Shaping a minibinder against a Meiothermus VOC family protein

The target is a VOC family protein from an unclassified Meiothermus, or possibly one domain of it: MDRMQHIALRTNRFEASIAFYAEVLGLSDIRVNLETGHLWVNLAEGFVLRFDHVDEAPDPSALVYLGLELENFAAVDERFSRVSLHTSIERDLREEYRHKQGPYGFIVRDPNGYRIKVFKYNVPESSKLAT

The starting design is a minibinder of 69 residues: MKKRLVIVKKDDKLVEVAYSGFSDFIIFAEDGKLYVKKGKKIVFEMDLDEDVDELKEFAEEKGIEVIEL

Computed backbone of the complex, before any changes:
Amino acid sequence: MDRMQHIALRTNRFEASIAFYAEVLGLSDIRVNLETGHLWVNLAEGFVLRFDHVDEAPDPSALVYLGLELENFAAVDERFSRVSLHTSIERDLREEYRHKQGPYGFIVRDPNGYRIKVFKYNVPESSKLAT
Amino acid sequence: MKKRLVIVKKDDKLVEVAYSGFSDFIIFAEDGKLYVKKGKKIVFEMDLDEDVDELKEFAEEKGIEVIEL
């Protein structure tokens, strides 16, 4: 069975990108090649978010967002509080999806302008019985 | 959660770091030096070609296990 193993993005904001994914988002499994300027953020199931250090600012517009799914709603709330201490939340989706099917979460931009949607997909009990 | 720092040397120079179990320290390199930051504050620095004894002491004081590859 084929699976997506990584995505590779560019950054001209290498230190700031490390700080965003580690300190701001609280992701705690990081690899940095100090010689070649590569950042790997290791996620579940062996998936890797990779950044290559380049001189020119990337154009983030083709990437609508990356979805980072958390364990549960409490984890989303905790991460929202953490992220809010460091940067503006572009969009808060938690109230909209508190009681209906969809992404209970929020959207934040990293230093490169890439959007990260931090969420847990809500499947209310009423929606599970709608057959 | 176990705090670990893996460091990789090639020709007596630090070329890669991997860390897990913590996200409050940022480790990066610039102009031939390794930096460790907490928030906006540099809390440790060394030349990339310097031996890692002081880095290991710093990490161990923070409860971080160091593994050299």
């Amino acid at each position: 069975m084929d699976r997506m193993q990584h995505i590779a993005l560019r950054t001209n904001r290498f230190e700031a990108s490390i700080a965003f994914y580690a300190e701001v988002l609280g992701l705690s499994d990081i690899r940095v090649n100090l010689e070649t300027g590569h950042l790997w953020v290791n996620l579940a199931e062996g998936f890797v978010l990779r950044f290559d250090h380049v001189d020119e600012a990337p154009d983030p517009s083709a990437l609508v967002y990356l979805g980072l799914e958390l364990e549960n709603f409490a984890a989303v709330d905790e991460r929202f509080s953490r992220v809010s201490l460091h940067t503006s939340i572009e969009r808060d989706l938690r109230e909209e999806y508190r009681h209906k099917q969809g992404p209970y979460g929020f959207i934040v931009r990293d230093p490169n302008g890439y959007r990260i949607k931090v969420f847990k997909y809500n499947v209310p009990e009423s929606s599970k019985l709608a057959t | 959660m176990k705090k670990r720092l893996v460091i990789v040397k090639k020709d007596d120079k630090l070329v890669e770091v991997a860390y897990s179990g913590f996200s409050d320290f940022i480790i990066f390199a610039e102009d031939g030096k390794l930096y460790v930051k907490k928030g906006k504050k540099i809390v440790f620095e060394m030349d990339l070609d310097e031996d890692v004894d002081e880095l290991k002491e710093f990490a161990e004081e923070k409860g971080i296990e160091v593994i050299e590859l």

The site combines a target strand and its flanking loops, from Ser28 to Glu35, with a helix bearing Glu15, Ile18, Ala19, Ala22 and Glu23. The binder's second strand pairs with the target strand through backbone hydrogen bonds, while the following loop and third strand lie against the helix. Nothing here has been assayed: the structures and all effects on binding are a model's predictions. Each mutant is built on the working design, the best one so far.

1. Binder Ser23 rests against target Ala22, Gly26 and Ser28, and hydrogen-bonds to Arg82 and the backbones of Ala22 and Glu23. Does the S23T mutant hold the target more tightly? Seemingly yes, by prediction, and it becomes the working design. Thr23 keeps the packing and the Arg82 bond but loses the bonds to the helix backbone, and binder Val15 loses its backbone bond to target Glu35. The added methyl may steady the loop, though the contacts do not explain the gain.

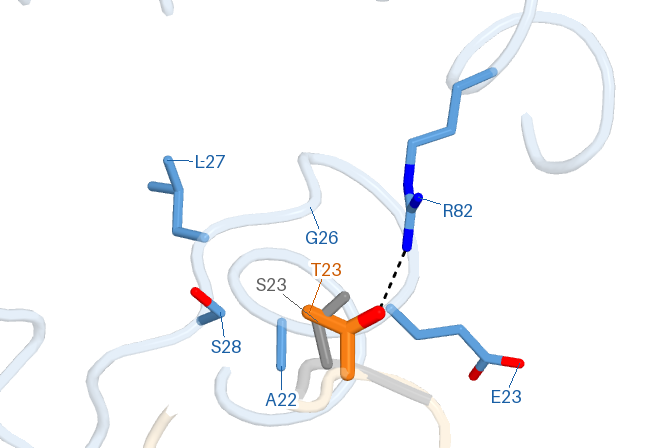
S23T near target Ala22, Gly26, Ser28 and Arg82, with the old side chain gray, the new one orange and target residues blue. Only one of the repeated predictions is pictured each time, with dashes for its possible hydrogen bonds; only those that persist from model to model count as bonds in the text.

2. Binder Tyr19 lies against target Ile30 and pairs with its backbone. Is Y19W an upgrade? No, it is a steep predicted downgrade and is set aside. The model finds no reliable bound arrangement, perhaps because the larger ring cannot be accommodated in this version of the binder.

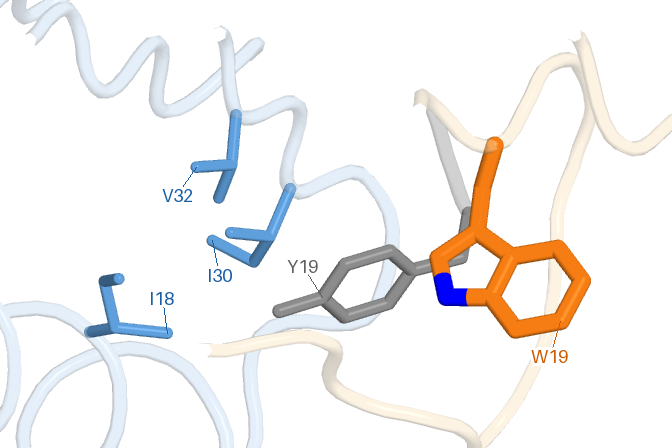
Y19W beside target Ile18, Ile30 and Val32.

3. Binder Val15 touches target Glu35, Ser20 touches Asp29, Ile26 touches Ile18 and Ala19, and Phe28 touches Glu15. Would V15L, S20Y, I26W and F28I together strengthen the grip? No, the predicted grip weakens greatly, and no credible complex emerges. The new aromatic rings may crowd the interface, but no single substitution can be blamed.

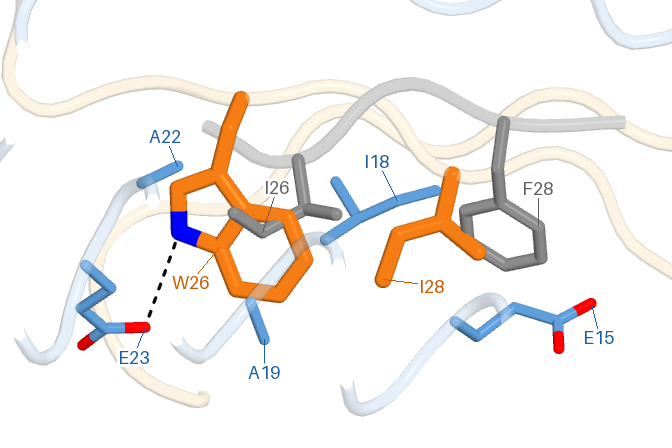
I26W and F28I near target Glu15, Ile18, Ala19 and Ala22.

4. Binder Leu14 grazes target Leu34, Phe22 grazes Ser28, and Lys37 leans on Glu15 in a salt bridge. Does binding survive L14N, F22M and K37L intact? No, modelled binding weakens sharply, leaving the binder's placement uncertain. Losing the positive partner for target Glu15 is one plausible cause, though the other substitutions may matter as much.

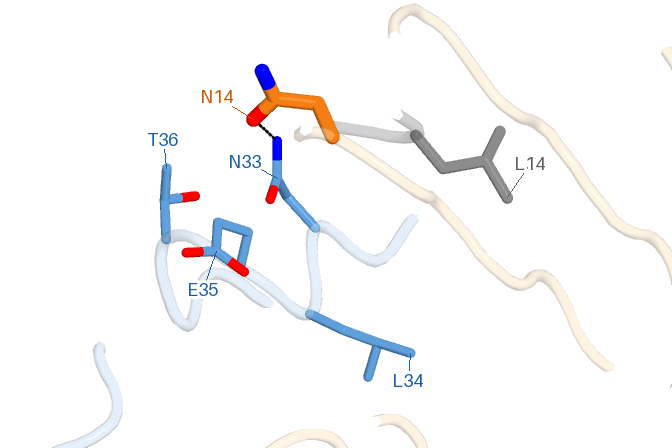
L14N near target Asn33, Leu34 and Glu35.

5. Binder Ile27 only brushes target Ile18 and Val32. How does I27M alter recognition of the target? Predicted recognition improves greatly, and Met27 is carried forward. It makes little contact itself, but binder Leu14 and Leu34 now both settle against the target's Leu34, while binder Val17 stops packing against target Val32. Flexible, unbranched methionine may help indirectly by letting the binder's sheet adjust.

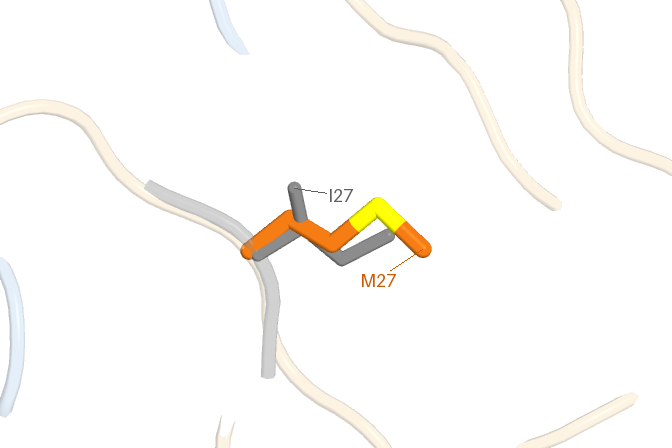
I27M, with no target residue close enough to draw.

6. Binder Ala29 sits against target Leu34. If the working design acquires A29S, which way does binding move? Probably nowhere; the prediction stays about flat, and Ala29 remains. Serine keeps the contact and adds a hydrogen bond to that leucine's backbone, which may only repay the cost of taking its hydroxyl out of water.

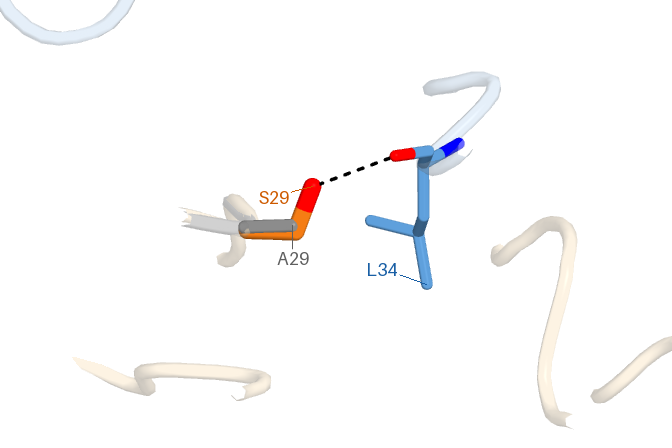
A29S beside target Leu34.

7. Binder Ala18 contacts target Arg31, while Lys10 and Phe22 skim target Glu35 and Ser28, respectively. Does the mutant with K10R, A18V and F22M hold on more tightly? Seemingly not; its computed grip loosens drastically, with no dependable docking. Valine may be too bulky beside the paired strands, but its effect is not isolated.

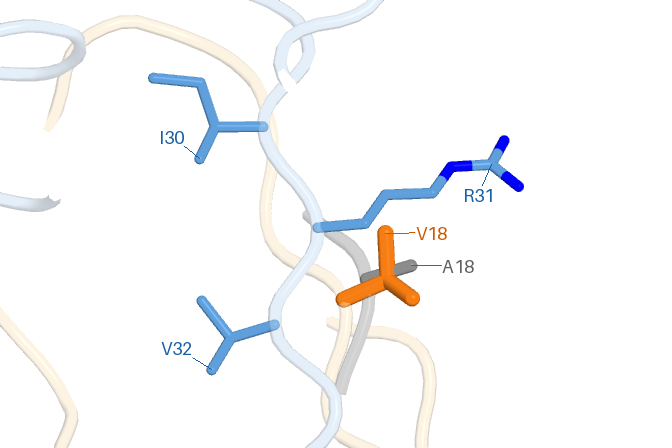
A18V near target Ile30, Arg31 and Val32.

8. Binder Lys10 lies at the fringe of target Glu35, Leu14 rests on target Leu34, and Tyr19 pairs with target Ile30. Is the combination K10H, L14F and Y19F an upgrade? No, the model predicts a severe downgrade and cannot place the binder with confidence. Extra bulk at position 14 or the missing tyrosine hydroxyl could contribute.

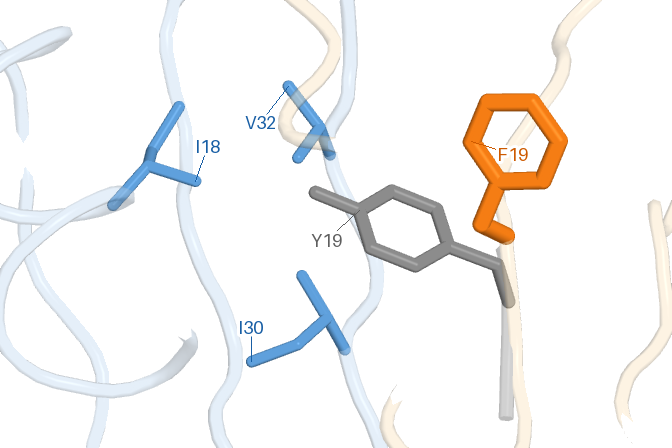
Y19F laid onto the earlier design's pose, near target Ile18, Ile30 and Val32.

9. Binder Tyr19 still packs and pairs with target Ile30. Would Y19W strengthen the grip now that Met27 is present? No, predicted binding is again much weaker, with no trustworthy complex. Met27 apparently does not suffice to accommodate tryptophan.

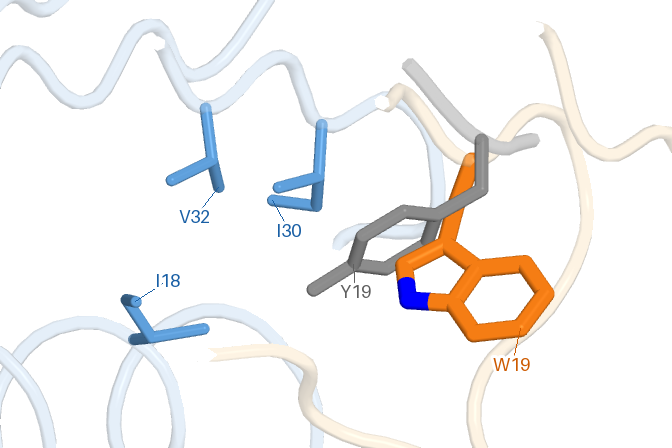
Y19W laid onto the earlier design's pose, near target Ile18, Ile30 and Val32.

10. Binder Ser20 lies against target Asp29. Does binding survive S20T intact? No, it falls steeply in the model, and the bound arrangement becomes uncertain. Since only a methyl is added, space here seems tight, which also fits the earlier mutant containing S20Y.

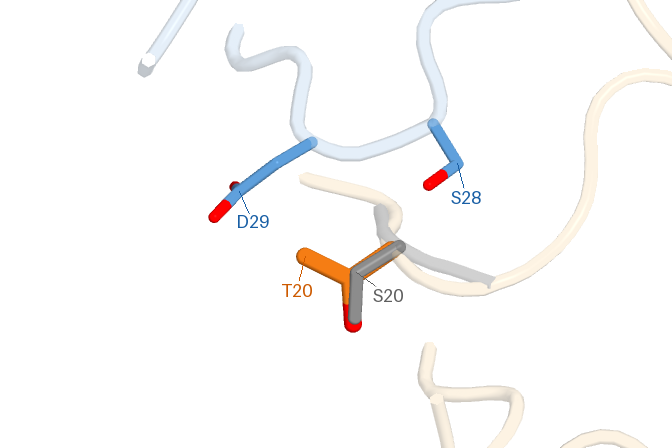
S20T beside target Ser28 and Asp29.

11. Binder Glu16 lies along target Arg31 and Asn33, forming a salt bridge with the former and a hydrogen bond with the latter. How does E16K alter recognition? Computed recognition worsens greatly, and no clear binding mode remains. The charge reversal probably turns attraction to the arginine into repulsion.

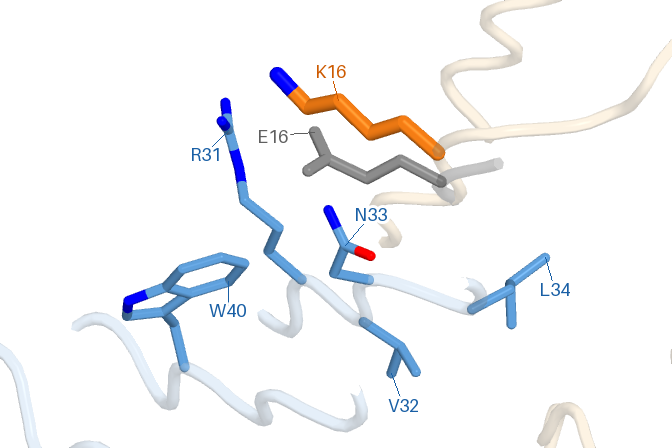
E16K laid onto the earlier design's pose, near target Arg31, Asn33 and Trp40.

12. Binder Leu14 and Leu34 both touch the target's Leu34, and binder Ser20 touches target Asp29. With L14A, S20V and L34A, which way does binding move? Far downward, the model predicts, without a reliable complex to inspect. The alanines remove hydrophobic surface and valine enlarges position 20; either could be responsible.

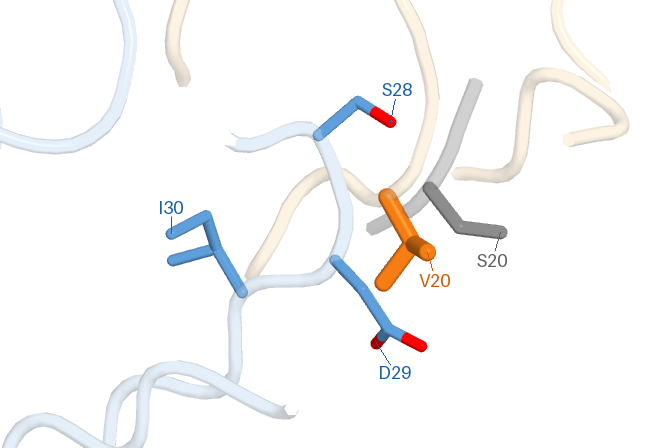
S20V laid onto the earlier design's pose, near target Ser28, Asp29 and Ile30.

13. Binder Leu14 contacts target Leu34 and Tyr19 contacts target Ile30, while binder Val6 and Val52 make no lasting contact. Does the mutant with V6T, L14V, Y19W and V52T hold on more tightly? Seemingly yes; predicted binding improves, and all four enter the working design. Trp19 keeps the backbone pairing and spreads across target Ile18, Ile30 and Val32. Val14 only grazes target Leu34, and neither threonine engages the target. Covering the hydrophobic patch probably helps, but Y19W alone fares badly on the same background, so it seems to need at least one companion. The contacts do not reveal which.

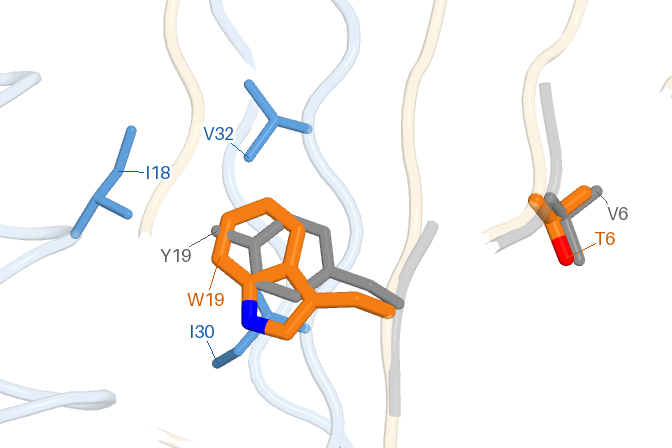
Y19W and V6T, with target Ile18, Ile30 and Val32.

14. Binder Glu16 still bridges to target Arg31 and hydrogen-bonds to Asn33. Is E16A an upgrade? No, a predicted downgrade. Ala16 merely touches target Asn33, and binder Ile26 replaces Thr23 against target Ala22. Removing the charge costs less than reversing it did earlier, as expected if the salt bridge matters.

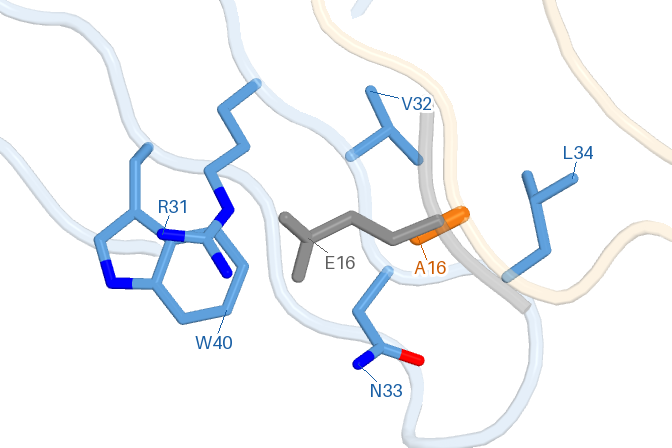
E16A near target Arg31, Asn33 and Trp40.

15. Binder Phe22 scarcely reaches target Ser28. Would F22V strengthen the grip? No, the modelled grip weakens. Val22 is just as peripheral. The backbones of binder Thr23 and Gly39 gain hydrogen bonds to target Arg82 and Glu23, respectively, but Thr23 leaves target Ala22. The phenyl ring may therefore serve to shape the binder's loop.

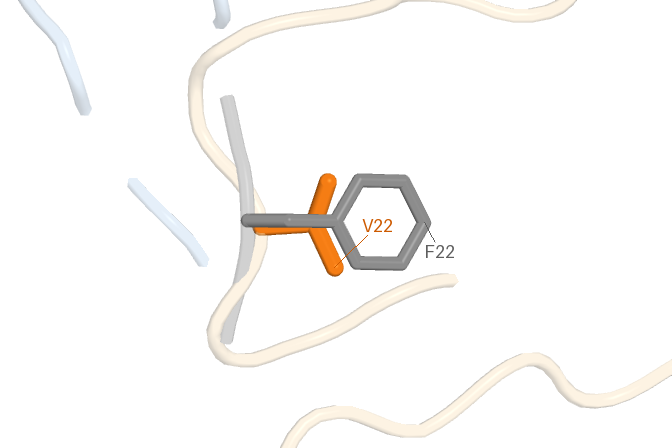
F22V, with no target residue close enough to draw.

16. Binder Phe28 rests on target Glu15, while binder Val8 and Ala59 have no persistent target contact. Does binding survive V8T, F28N and A59M intact? Yes, and it is predicted to improve, so all three are kept. Asn28 hydrogen-bonds to target Glu15 and nestles against Phe14 and Ile18, and binder Glu30 no longer sits near the like-charged Glu15. Thr8 and Met59 stay off the interface. An amide plausibly suits the glutamate better than a phenyl ring does, though the credit cannot be divided.

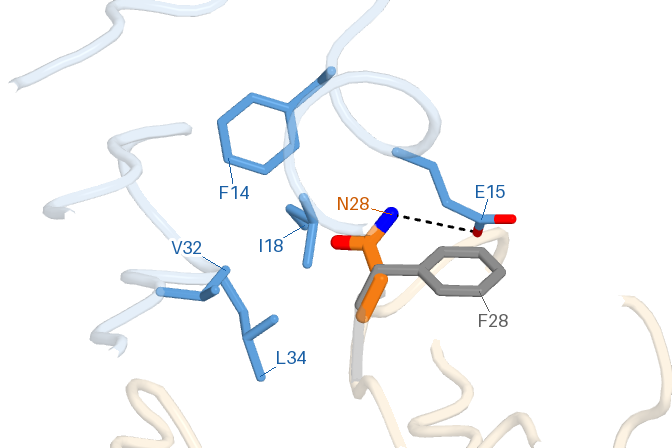
F28N near target Phe14, Glu15 and Ile18.

17. Binder Phe22 still only skims target Ser28. How does F22L alter recognition? Predicted recognition worsens greatly. Leu22 makes the same faint contact, but binder Val17, Trp19 and Thr23 lose their packing against target Leu34, Ile18 and Ala22, respectively. New contacts from binder Ile26, Asn28 and Lys37 to the helix, including a Lys37 salt bridge with target Glu23, do not compensate. As with valine, losing the ring seems to shift the wider interface.

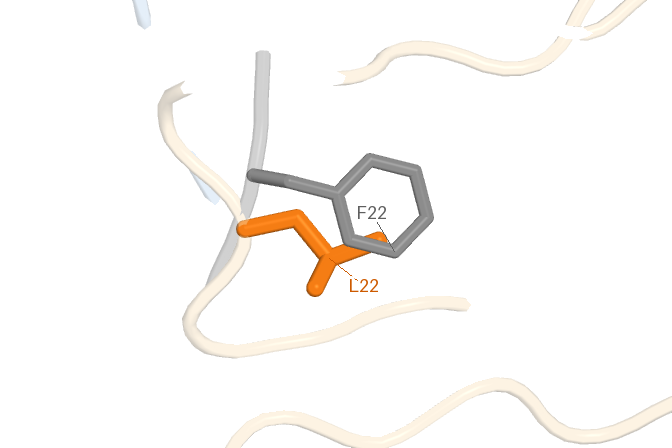
F22L, with no target residue close enough to draw.

18. Binder Glu16 touches target Asn33 and keeps its salt bridge with Arg31. If the working design acquires E16P, which way does binding move? Sharply downward, by prediction, with no convincing complex. Proline removes the charge and probably also distorts the pairing strand.

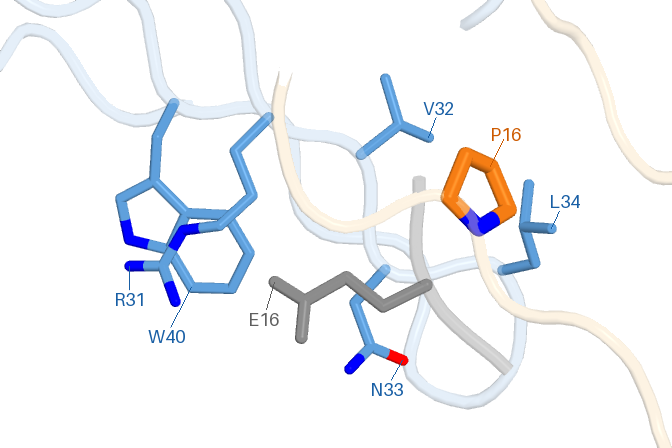
E16P laid onto the earlier design's pose, near target Arg31, Asn33 and Trp40.

19. Binder Ile26 covers target Ile18 and Ala19. More faintly, Met27 meets target Ile18 and Val32, Gly39 meets Glu23, and Leu48 meets Leu34. Does the mutant with I26T, M27L, G39N and L48A hold on more tightly? Seemingly not; its predicted grip loosens greatly. Thr26 moves to target Ala22 and Glu23, and the Asn39 backbone bonds to that glutamate, while Leu27 grazes target Ile18 and Ala48 loses touch. Binder Asn28 loses its bond to target Glu15, binder Glu30 approaches that like charge again, and Val17 and Thr23 lose packing. Reduced hydrophobic cover on the helix may contribute, as may the loss of Met27.

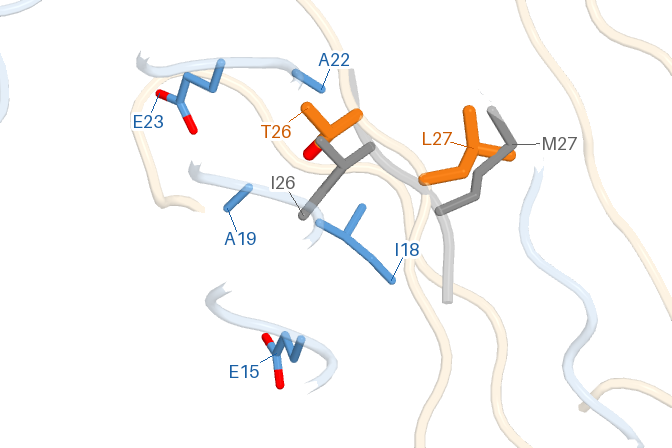
I26T and M27L near target Ile18, Ala19, Ala22 and Glu23.

The best design is mutant 16, which carries V6T, V8T, L14V, Y19W, S23T, I27M, F28N, V52T and A59M. Its interface is modelled with confidence, and it is predicted to bind far better than the start. Its sequence is: MKKRLTITKKDDKVVEVAWSGFTDFIMNAEDGKLYVKKGKKIVFEMDLDEDTDELKEFMEEKGIEVIEL

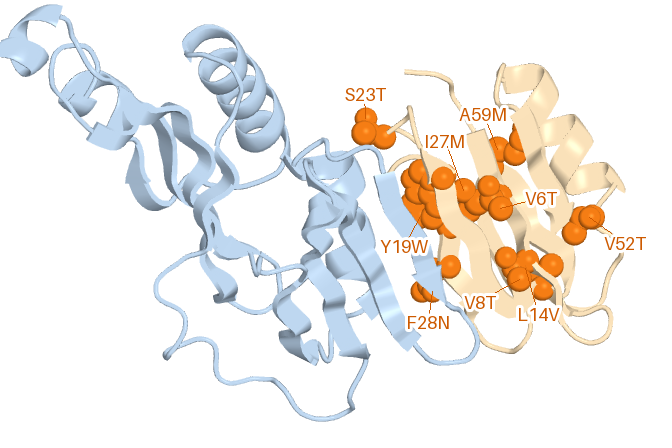
The whole final complex, with the target pale blue, the binder pale orange and side chains that differ from the start as orange spheres.

The predictions favor a binder whose residues 15 to 21 pair with the target's backbone. Along that stretch they favor glutamate at 16 facing target Arg31, a small serine at 20, and tryptophan at 19 over target Ile18, Ile30 and Val32, although tryptophan succeeds only with accompanying substitutions. Against the helix, they favor threonine at 23, which also reaches target Arg82. The best design adds a hydrophobic Ile26 and offers target Glu15 polar partners in Asn28, Tyr35 and Lys37, none of them tested alone. Phe22 and Met27 are preferred despite hardly touching the target, probably because they position other residues. The predictions argue against removing or reversing the charge at binder position 16, putting proline there, enlarging Ser20, or trading the Phe22 ring for an aliphatic side chain.